An antibody Fv against a 4'-phosphopantetheinyl transferase superfamily protein

The target is a 4'-phosphopantetheinyl transferase superfamily protein from Lactobacillaceae, and the binder is an antibody Fv.

Target sequence: MIIGIGTDIQEIKRIENILIKYDQLVIGEIYSREEWTSIFNSKTPYLKATILFSMKESVTKAMGTGFRGFKFSDIVVEFGDKINIKILPNNLYEYKHANFHCTFSYSESLVYTTVILERKHA

Starting design, heavy chain (H:) and light chain (L:), each numbered sequentially: VH: EVQLVESGGGVVQPGGSLRLSCAASGFNISISLMHWVRQAPGKGLEWVSVIFGGGDYTYYADSVKGRFSISRDDSKNSLYLQMNSLRTEDTALYYCAKNNFLGYISSGDNPSQIDVWGQGTTVTVSS VL: QSVLTQPPSASGTPGQRVTISCSGSSSITDDSAVNWYQQLPGTAPKLLIYSDNKRPSGVPDRFSGSKSGTSASLAISGLQSEDEADYYCAAGTEDGKYVFGGGTKLTVL

Computed backbone of the complex, before any changes:
């Protein structure tokens, strides 16, 4: 059963400016260890950082809650055969068993992300 | 001008410890990725360790994991490598090296390249 | 551990084009960046090529890099005697490590 949808449009330059201007502690509140390593090792680090940031925005919109009580680093985006979403420290039981369906697209300057939240039957 | 100056090398017996230091100038170490890279006499480059900016994440080569510890002191603009349980195969010239952090590379440049190297400090582990 | 494989040596005469290969199926992907370092005898390494094919300021355009599949290549055209050095490829890995190739000793005949 589909219980939410979120989409986000993000300027790559905005994320670049955040990464340049913010201190080390702020970056750790946005990106997990694994995500930050992936950004740094990418040929296109600002694009990857923007995809990750925008994906987290789309996840929060699909959940239908404000970003209250979360850090963005609590929403972990993993790239692989498909995009996987993990919510840490796993303190929102209602989303613990949810499926996230994620995709993205981009231009030279913009990233678009979409997330569909699906809940399995208990 | 960006400079890296290593110190703390010396001669030590197997099982001993050393602490290497690297004084950085011309940039802020807290926003950079800092590496230790070593080169045994007559051998190639071997990456040892990195400390990432933006969360203080650390990684180690398998050959040194559990024995070496990388750290930095932002107030002194300095990088350190604590080397414990040293072995004869740890004998090398140890370089301190800097990657560009994201804010120093414009136009989509990859920050994972090492762009500045120190002159190195020699560690000799022998009986 | 992750491996980048280079030939141990290469040679050429002045004016020739020489290529040095670097292969590593786990370390070289479409998204990863391959960097090249030059080490002159008795000196620290210096960055020669970054992000597969980009040159830092001060590196002549006769040095070029490329990447295809799981392999990278450094090309030196118009070979000069001062190009005699050791050359290393390097890349970051998915687990946060950095790896150097074994190095290639270039001899200018």
């Amino acid at each position: 059963m589909i219980i939410g949808i979120g989409t986000d449009i993000q300027e790559i330059k905005r994320i670049e400016n955040i990464l340049i201007k913010y201190d080390q502690l702020v970056i750790g509140e946005i990106y997990s260890r694994e995500e930050w390593t992936s950004i740094f090792n990418s040929k296109t680090p600002y694009l990857k950082a923007t995809i990750l940031f925008s994906m987290k925005e789309s996840v929060t919109k699909a959940m239908g809650t404000g970003f209250r009580g979360f850090k963005f680093s609590d929403i972990v985006v993993e790239f692989g055969d498909k995009i996987n979403i993990k919510i840490l420290p796993n303190n929102l039981y209602e989303y613990k068993h949810a499926n996230f369906h994620c995709t993205f697209s981009y231009s030279e300057s913009l990233v678009y992300t979409t997330v569909i939240l699906e809940r399995k039957h208990a | 001008e960006v400079q890296l100056v290593e110190s703390g090398g010396g001669v030590v017996q197997p099982g001993g410890s050393l602490r290497l230091s690297c004084a950085a100038s011309g940039f802020n170490i807290s926003i950079s990725l800092m590496h230790w890279v070593r080169q045994a006499p007559g051998k190639g480059l071997e990456w040892v360790s990195v400390i990432f900016g933006g969360g203080d994440y650390t990684y180690y080569a398998d050959s040194v994991k559990g024995r070496f510890s990388i750290s930095r002191d932002d107030s002194k603009n300095s990088l350190y490598l604590q080397m414990n349980s040293l072995r004869t195969e740890d004998t090398a010239l140890y370089y301190c090296a800097k990657n560009n952090f994201l804010g120093y590379i414009s136009s989509g440049d990859n920050p994972s390249q090492i762009d500045v190297w120190g002159q190195g400090t020699t560690v000799t582990v022998s009986s | 551990q992750s491996v980048l494989t280079q030939p141990p040596s290469a040679s050429g005469t002045p004016g020739q084009r020489v290529t040095i290969s670097c292969s590593g199926s786990s370390s070289i992907t479409d998204d990863s960046a391959v960097n090249w370092y030059q080490q002159l005898p008795g000196t620290a390494p210096k960055l020669l090529i970054y992000s597969d094919n980009k040159r830092p300021s001060g590196v002549p355009d006769r040095f070029s890099g490329s990447k295809s599949g799981t392999s990278a290549s450094l090309a030196i055209s118009g070979l000069q005697s001062e190009d005699e050095a050791d050359y290393y490829c390097a890349a970051g890995t998915e687990d946060g490590k950095y790896v150097f190739g074994g190095g290639t000793k270039l001899t200018v005949l």

The structures were modelled, and whether a substitution helped, hurt or made no difference to binding was judged by computation, not measured.

The first design carried one substitution, S to N at position L:32, in CDR-L1. The serine made only slight contact with the target's N41 and K43. The model says this substitution strengthens the interface with the target, so it was carried forward. The asparagine touched the same two residues just as lightly. Elsewhere, the backbone of L:D30 gained a hydrogen bond to target K43, while L:D52 lost its salt bridge with that lysine. Asparagine is larger than serine and still polar, which may suit this polar stretch, but the direct contacts do not explain the gain.

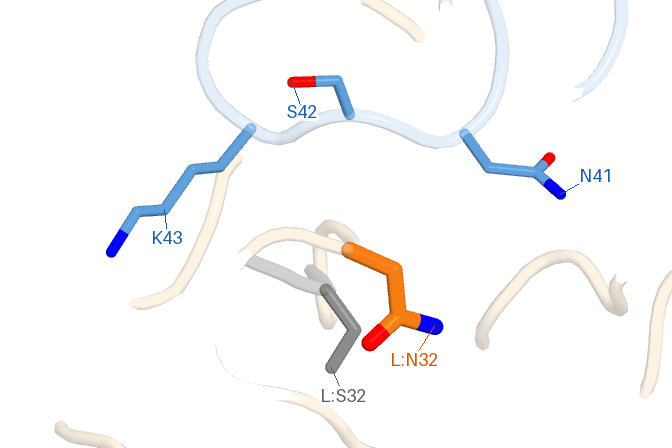
L:S32N, with the old side chain in gray, the new one in orange and target residues N41, S42 and K43 in blue. Dashes in these pictures mark polar contacts in a single prediction; the discussion ignores those that don't recur across predictions.

The next design combined I to K at position H:31, in CDR-H1, with G to A at position H:53, in CDR-H2. H:I31 had no steady partner on the target, and H:G53 only brushed target Q24. This variant was predicted to behave as an improved binder, and both substitutions were kept. H:K31 now lightly touched target I20, H:A53 still brushed Q24, and H:L102 gained contacts with target P45 and Y46. A charged lysine may be more at ease than an unpartnered, greasy isoleucine at an exposed edge, though the two changes were not tested apart.

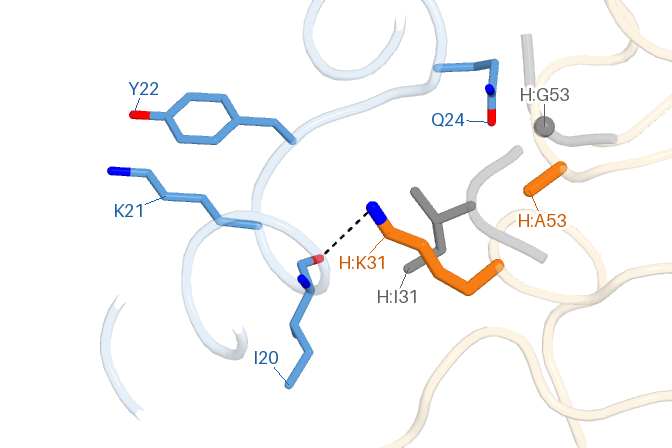
H:I31K and H:G53A, with target residues I20, K21, Y22 and Q24.

Four substitutions came next: F to S at position H:52 and Y to D at position H:59, both in CDR-H2, with D to W at position L:52 in CDR-L2 and G to R at position L:96 in CDR-L3. H:F52 lay against target W36 and F40. H:Y59 contacted target R33 and hydrogen-bonded to R33 and T37. L:D52 and L:G96 made slight contacts with target K43 and T37, respectively. Once these four are introduced, the interaction is predicted to weaken greatly, and the best design so far stayed as it was. The model could not place this variant reliably, so its new contacts cannot be read. Loss of the broad aromatic ring at H:52 may have contributed, but no single change can be blamed.

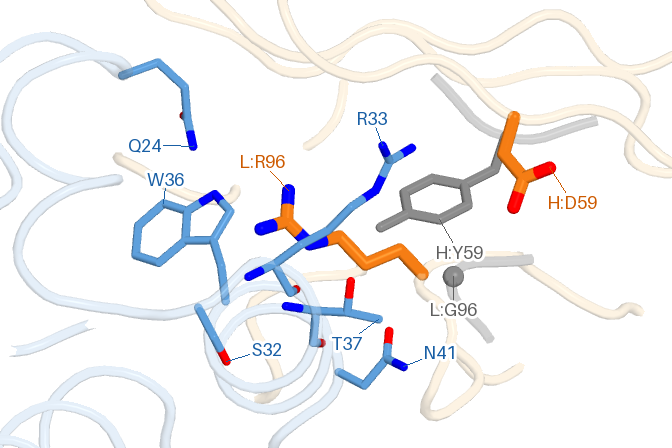
L:G96R and H:Y59D, laid onto the earlier design's pose, with target residues Q24, S32, R33, W36, T37 and N41.

A single substitution followed, L to A at position H:33, in CDR-H1. The leucine rested against target F40. Adding this substitution should make binding tighter, by prediction, and it joined the best design so far. The alanine still contacted F40. A smaller side chain may simply fit better beside that bulky ring.

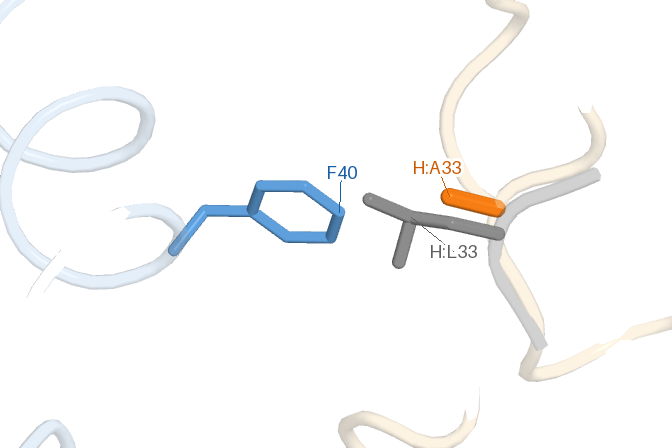
H:L33A beside target residue F40.

The next design changed Y to F at position H:57 (CDR-H2), L to S at position H:102 (CDR-H3), D to G at position L:30 (CDR-L1) and G to R at position L:96 (CDR-L3). H:Y57 lay against target R33 and W36, and H:L102 against target L19 and W36. The backbone of L:D30 hydrogen-bonded to target K43, and L:G96 just reached T37. The predicted effect on affinity was strongly detrimental, and none of the four was kept. L:R96 did gain contact and a hydrogen bond with T37, but H:F57 kept only R33, while H:S102 and L:G30 had no steady contact. Small, polar serine probably cannot replace leucine's greasy surface against L19 and W36, although the changes came as a group.

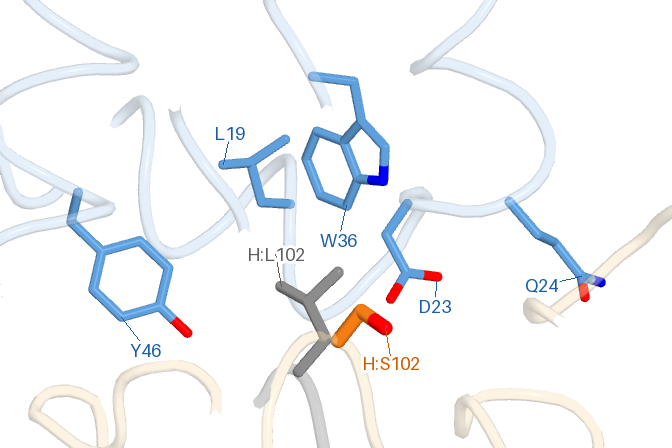
H:L102S, with target residues L19, D23, Q24, W36 and Y46.

Another four-part design had Y to E at position H:59 (CDR-H2), S to W at position H:106 and N to A at position H:110 (both CDR-H3), and D to Q at position L:52 (CDR-L2). H:Y59 contacted and hydrogen-bonded to target R33, H:S106 had no steady partner, H:N110 lay against target Y46, and L:D52 brushed target K43. Carrying these substitutions, the binder is predicted to be severely impaired relative to the best design so far, which was left unchanged. H:W106 contacted Y46 and L:Q52 contacted K43, yet H:E59 and H:A110 held nothing steadily. Glutamate has the charge to attract R33 but lacks tyrosine's aromatic ring, which may matter here.

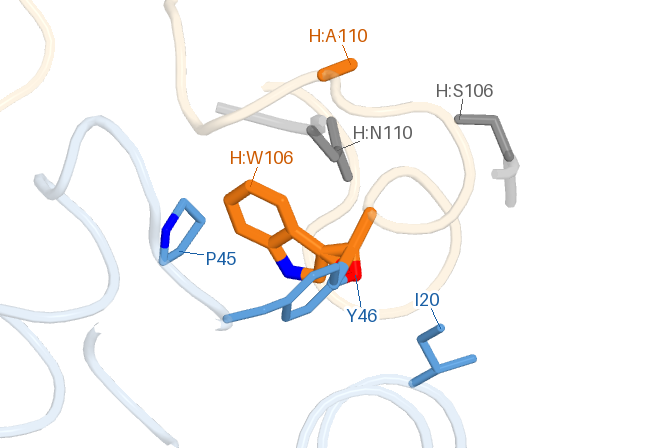
H:S106W and H:N110A, with the old binder laid onto the new pose, and target residues I20, P45 and Y46.

Next came F to N at position H:52, A to I at position H:53 and G to L at position H:54, all in CDR-H2, with F to Y at position H:101 in CDR-H3. H:F52 lay against target W36 and F40, H:A53 and H:G54 brushed target Q24, and H:F101 contacted target I39, F40, P45 and Y46. The model says this combination weakens the interface with the target, and it was set aside. H:I53 and H:L54 gained contact with Q24, and H:L54 also met target L25, but H:N52 and H:Y101 lost steady contact altogether. The new greasy contacts apparently did not make up for the two lost aromatic ones.

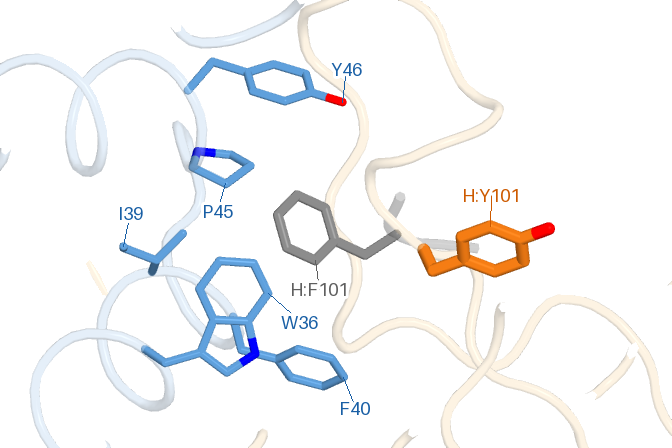
H:F101Y, with target residues W36, I39, F40, P45 and Y46.

Position H:101 was then changed alone, from F to K. The phenylalanine still contacted I39, F40, P45 and Y46 of the target. This variant was predicted to behave as a compromised binder, and the phenylalanine stayed. The lysine had no steady contact, though H:D109 and H:P111 picked up new ones nearby. A charged chain is a poor match for this largely hydrophobic patch, and here the effect belongs to one substitution.

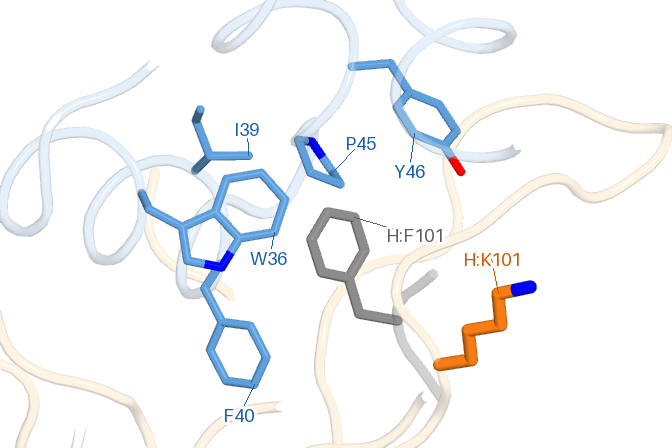
H:F101K, with target residues W36, I39, F40, P45 and Y46.

The following design carried S to K at position H:107 and P to Q at position H:111, both in CDR-H3, D to W at position L:52 in CDR-L2, and T to Q at position L:93 in CDR-L3. H:S107 had no steady partner, H:P111 brushed target P45, L:D52 brushed target K43, and the backbone of L:T93 hydrogen-bonded to target N41. Once the four are introduced, the interaction is predicted to weaken greatly, so none was carried forward. Yet the H:Q111 side chain gained a hydrogen bond to the backbone of K43, and L:Q93 kept the bond to N41. The contacts do not explain the result.

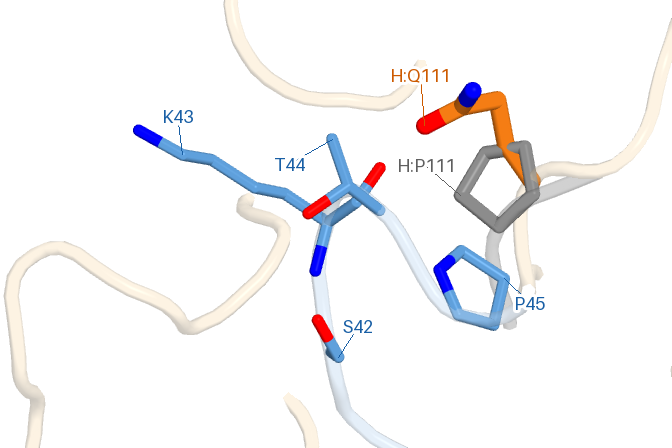
H:P111Q, with target residues S42, K43, T44 and P45.

Another design joined I to F at position H:29 (CDR-H1), G to L at position H:55 (CDR-H2), N to D at position H:99 (CDR-H3) and D to E at position L:30 (CDR-L1). H:I29 and H:G55 had no steady contact, H:N99 lay against target F40, and the backbone of L:D30 hydrogen-bonded to target K43. Adding these substitutions should make binding tighter, by prediction, and all four were carried forward. H:L55 now contacted target Q24, L25 and G28, while H:D99 and L:E30 kept their predecessors' contacts and H:F29 still had none. The new greasy contact at H:55 is a plausible contributor, not a proven one.

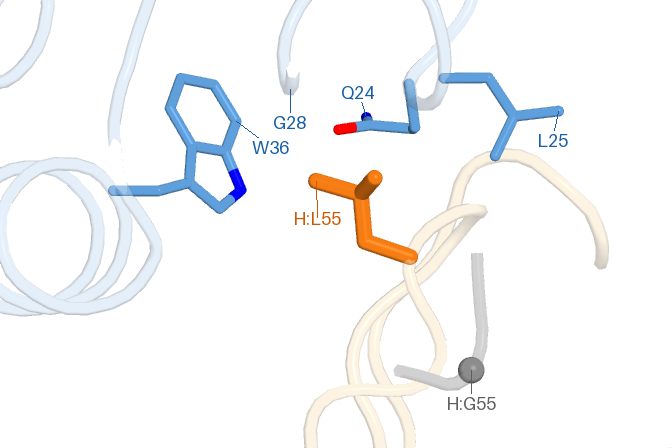
H:G55L, with the old binder laid onto the new pose, and target residues Q24, L25, G28 and W36.

Then T to S at position L:29, in CDR-L1, was tried alone. The threonine had no steady contact with the target. The expected effect on affinity was close to none, and the threonine was retained. The serine made no steady contact either. The neighboring L:D31 lost its salt bridge with target K48 in the model, without a clear penalty. The swap is small and polar for polar, which fits a quiet result.

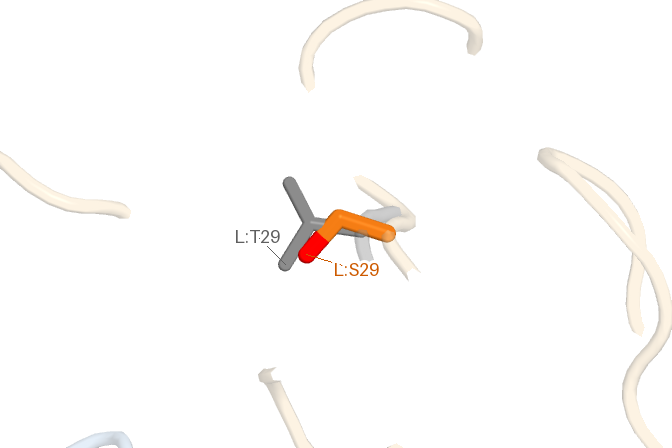
L:T29S, with no target residue close enough to be drawn.

At position H:112, in CDR-H3, S was changed to F. The serine rested against target F40. Carrying this substitution, the binder is predicted to be severely impaired relative to the best design so far, and the serine was kept. The phenylalanine contacted both F40 and N41, but H:F52, H:L55 and H:L102 each lost a contact elsewhere. The bulky ring probably crowds a spot that suits a small residue.

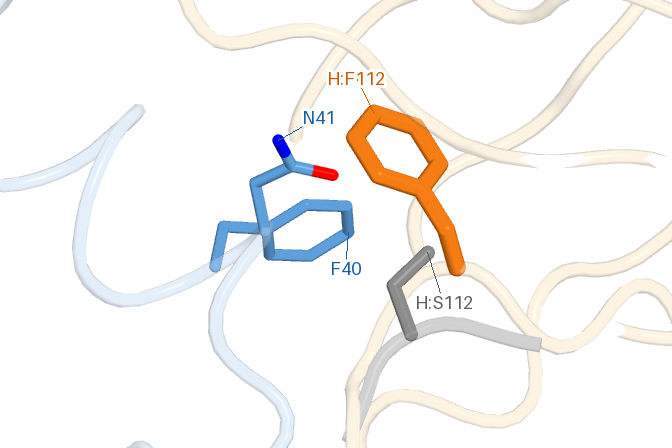
H:S112F, with target residues F40 and N41.

Position H:106, also in CDR-H3, was changed from S to D. The serine had no steady contact with the target. The model says this substitution leaves the interface about as strong as before, and it was not carried forward. The aspartate found no steady partner either, which fits the small effect.

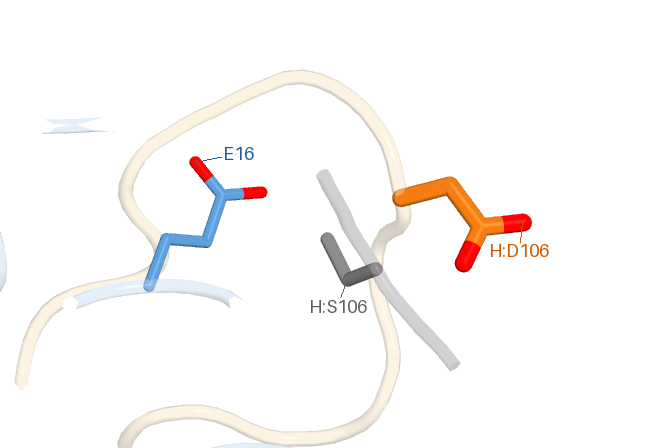
H:S106D, with target residue E16.

At position L:94, in CDR-L3, E was changed to T. The glutamate only grazed target T37. This variant was predicted to behave as a binder roughly equivalent to the best design so far, and the glutamate stayed. The threonine grazed T37 in the same way, so little at the interface had changed.

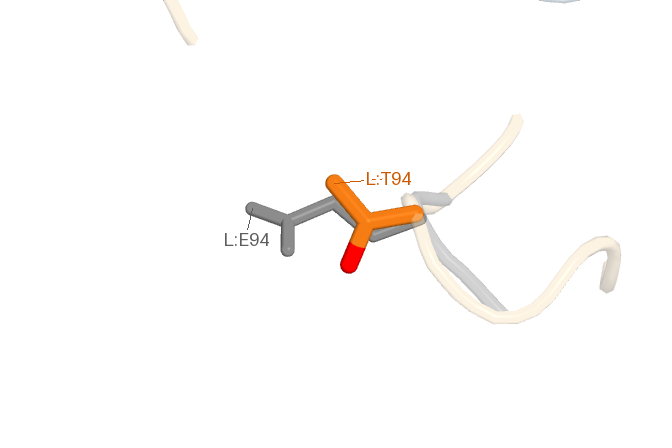
L:E94T, with no target residue close enough to be drawn.

A further design combined F to I at position H:52 (CDR-H2), D to T at position H:109 (CDR-H3), and D to Q at position L:31 and N to S at position L:32 (both CDR-L1). H:F52 contacted target W36, T37 and F40, and H:D109 lay against target Y46. L:D31 hydrogen-bonded to target S42 and K43 and formed a salt bridge with K48, while L:N32 lightly touched N41, S42 and K43. Once these are introduced, the interaction is predicted to weaken greatly, and the best design so far stood. H:I52 kept only F40, and L:Q31 kept only slight contacts with N41 and K43. Uncharged glutamine cannot form the salt bridge with K48, a likely part of the loss, though the four effects cannot be separated.

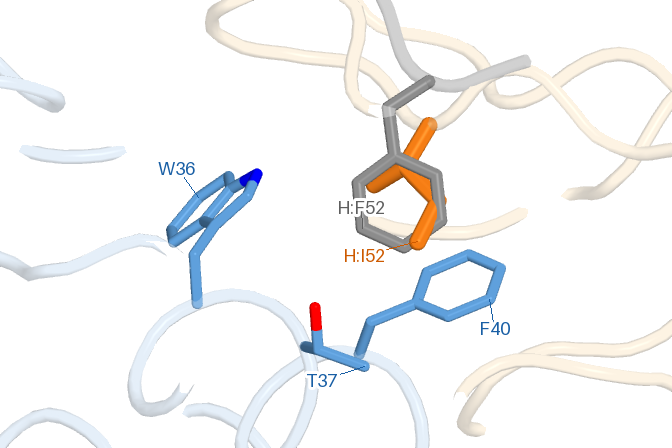
H:F52I, with target residues W36, T37 and F40.

The overall best was therefore the design that came out of the H:I29F, H:G55L, H:N99D and L:D30E round, which also carried L:S32N, H:I31K, H:G53A and H:L33A. It is predicted to bind far better than the starting design.

Best design, heavy and light chains: VH: EVQLVESGGGVVQPGGSLRLSCAASGFNFSKSAMHWVRQAPGKGLEWVSVIFAGLDYTYYADSVKGRFSISRDDSKNSLYLQMNSLRTEDTALYYCAKDNFLGYISSGDNPSQIDVWGQGTTVTVSS VL: QSVLTQPPSASGTPGQRVTISCSGSSSITEDNAVNWYQQLPGTAPKLLIYSDNKRPSGVPDRFSGSKSGTSASLAISGLQSEDEADYYCAAGTEDGKYVFGGGTKLTVL

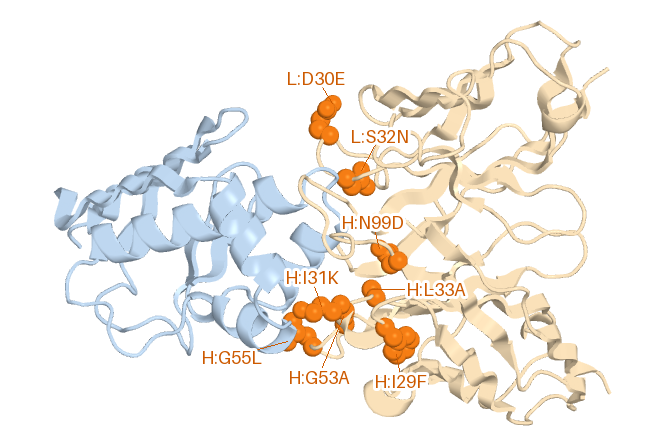
The whole final complex, with the target in pale blue, the binder in pale orange and the side chains that differ from the start as orange spheres.

What this target wants, as far as the predictions go, is a greasy, aromatic heavy-chain surface against W36, F40, P45 and Y46. The clearest evidence is at H:101, where phenylalanine was favored over lysine in a direct test. H:52 also seems to want phenylalanine, since serine, asparagine and isoleucine all appeared in weaker designs, but always with other changes. With the same caution, keep leucine at H:102 and tyrosine at H:59, where neither acid served. Leucine at H:55 is a promising addition beside Q24, L25 and G28. Near F40, small residues are favored at H:33 and H:112: both were tested alone, and a phenylalanine at H:112 was strongly disfavored.

The light chain faces the polar, positively charged stretch around K43 and K48. Acidic side chains suit it at L:31 and probably L:52, though their replacements were tested only in groups. Extra positive charge is best avoided there, as L:K67 already sits near K43. L:E30 and L:T93 contribute through their backbones, so their side chains may matter less. The conservative changes tried at L:29, L:94 and H:106 made little predicted difference, so effort is better spent elsewhere.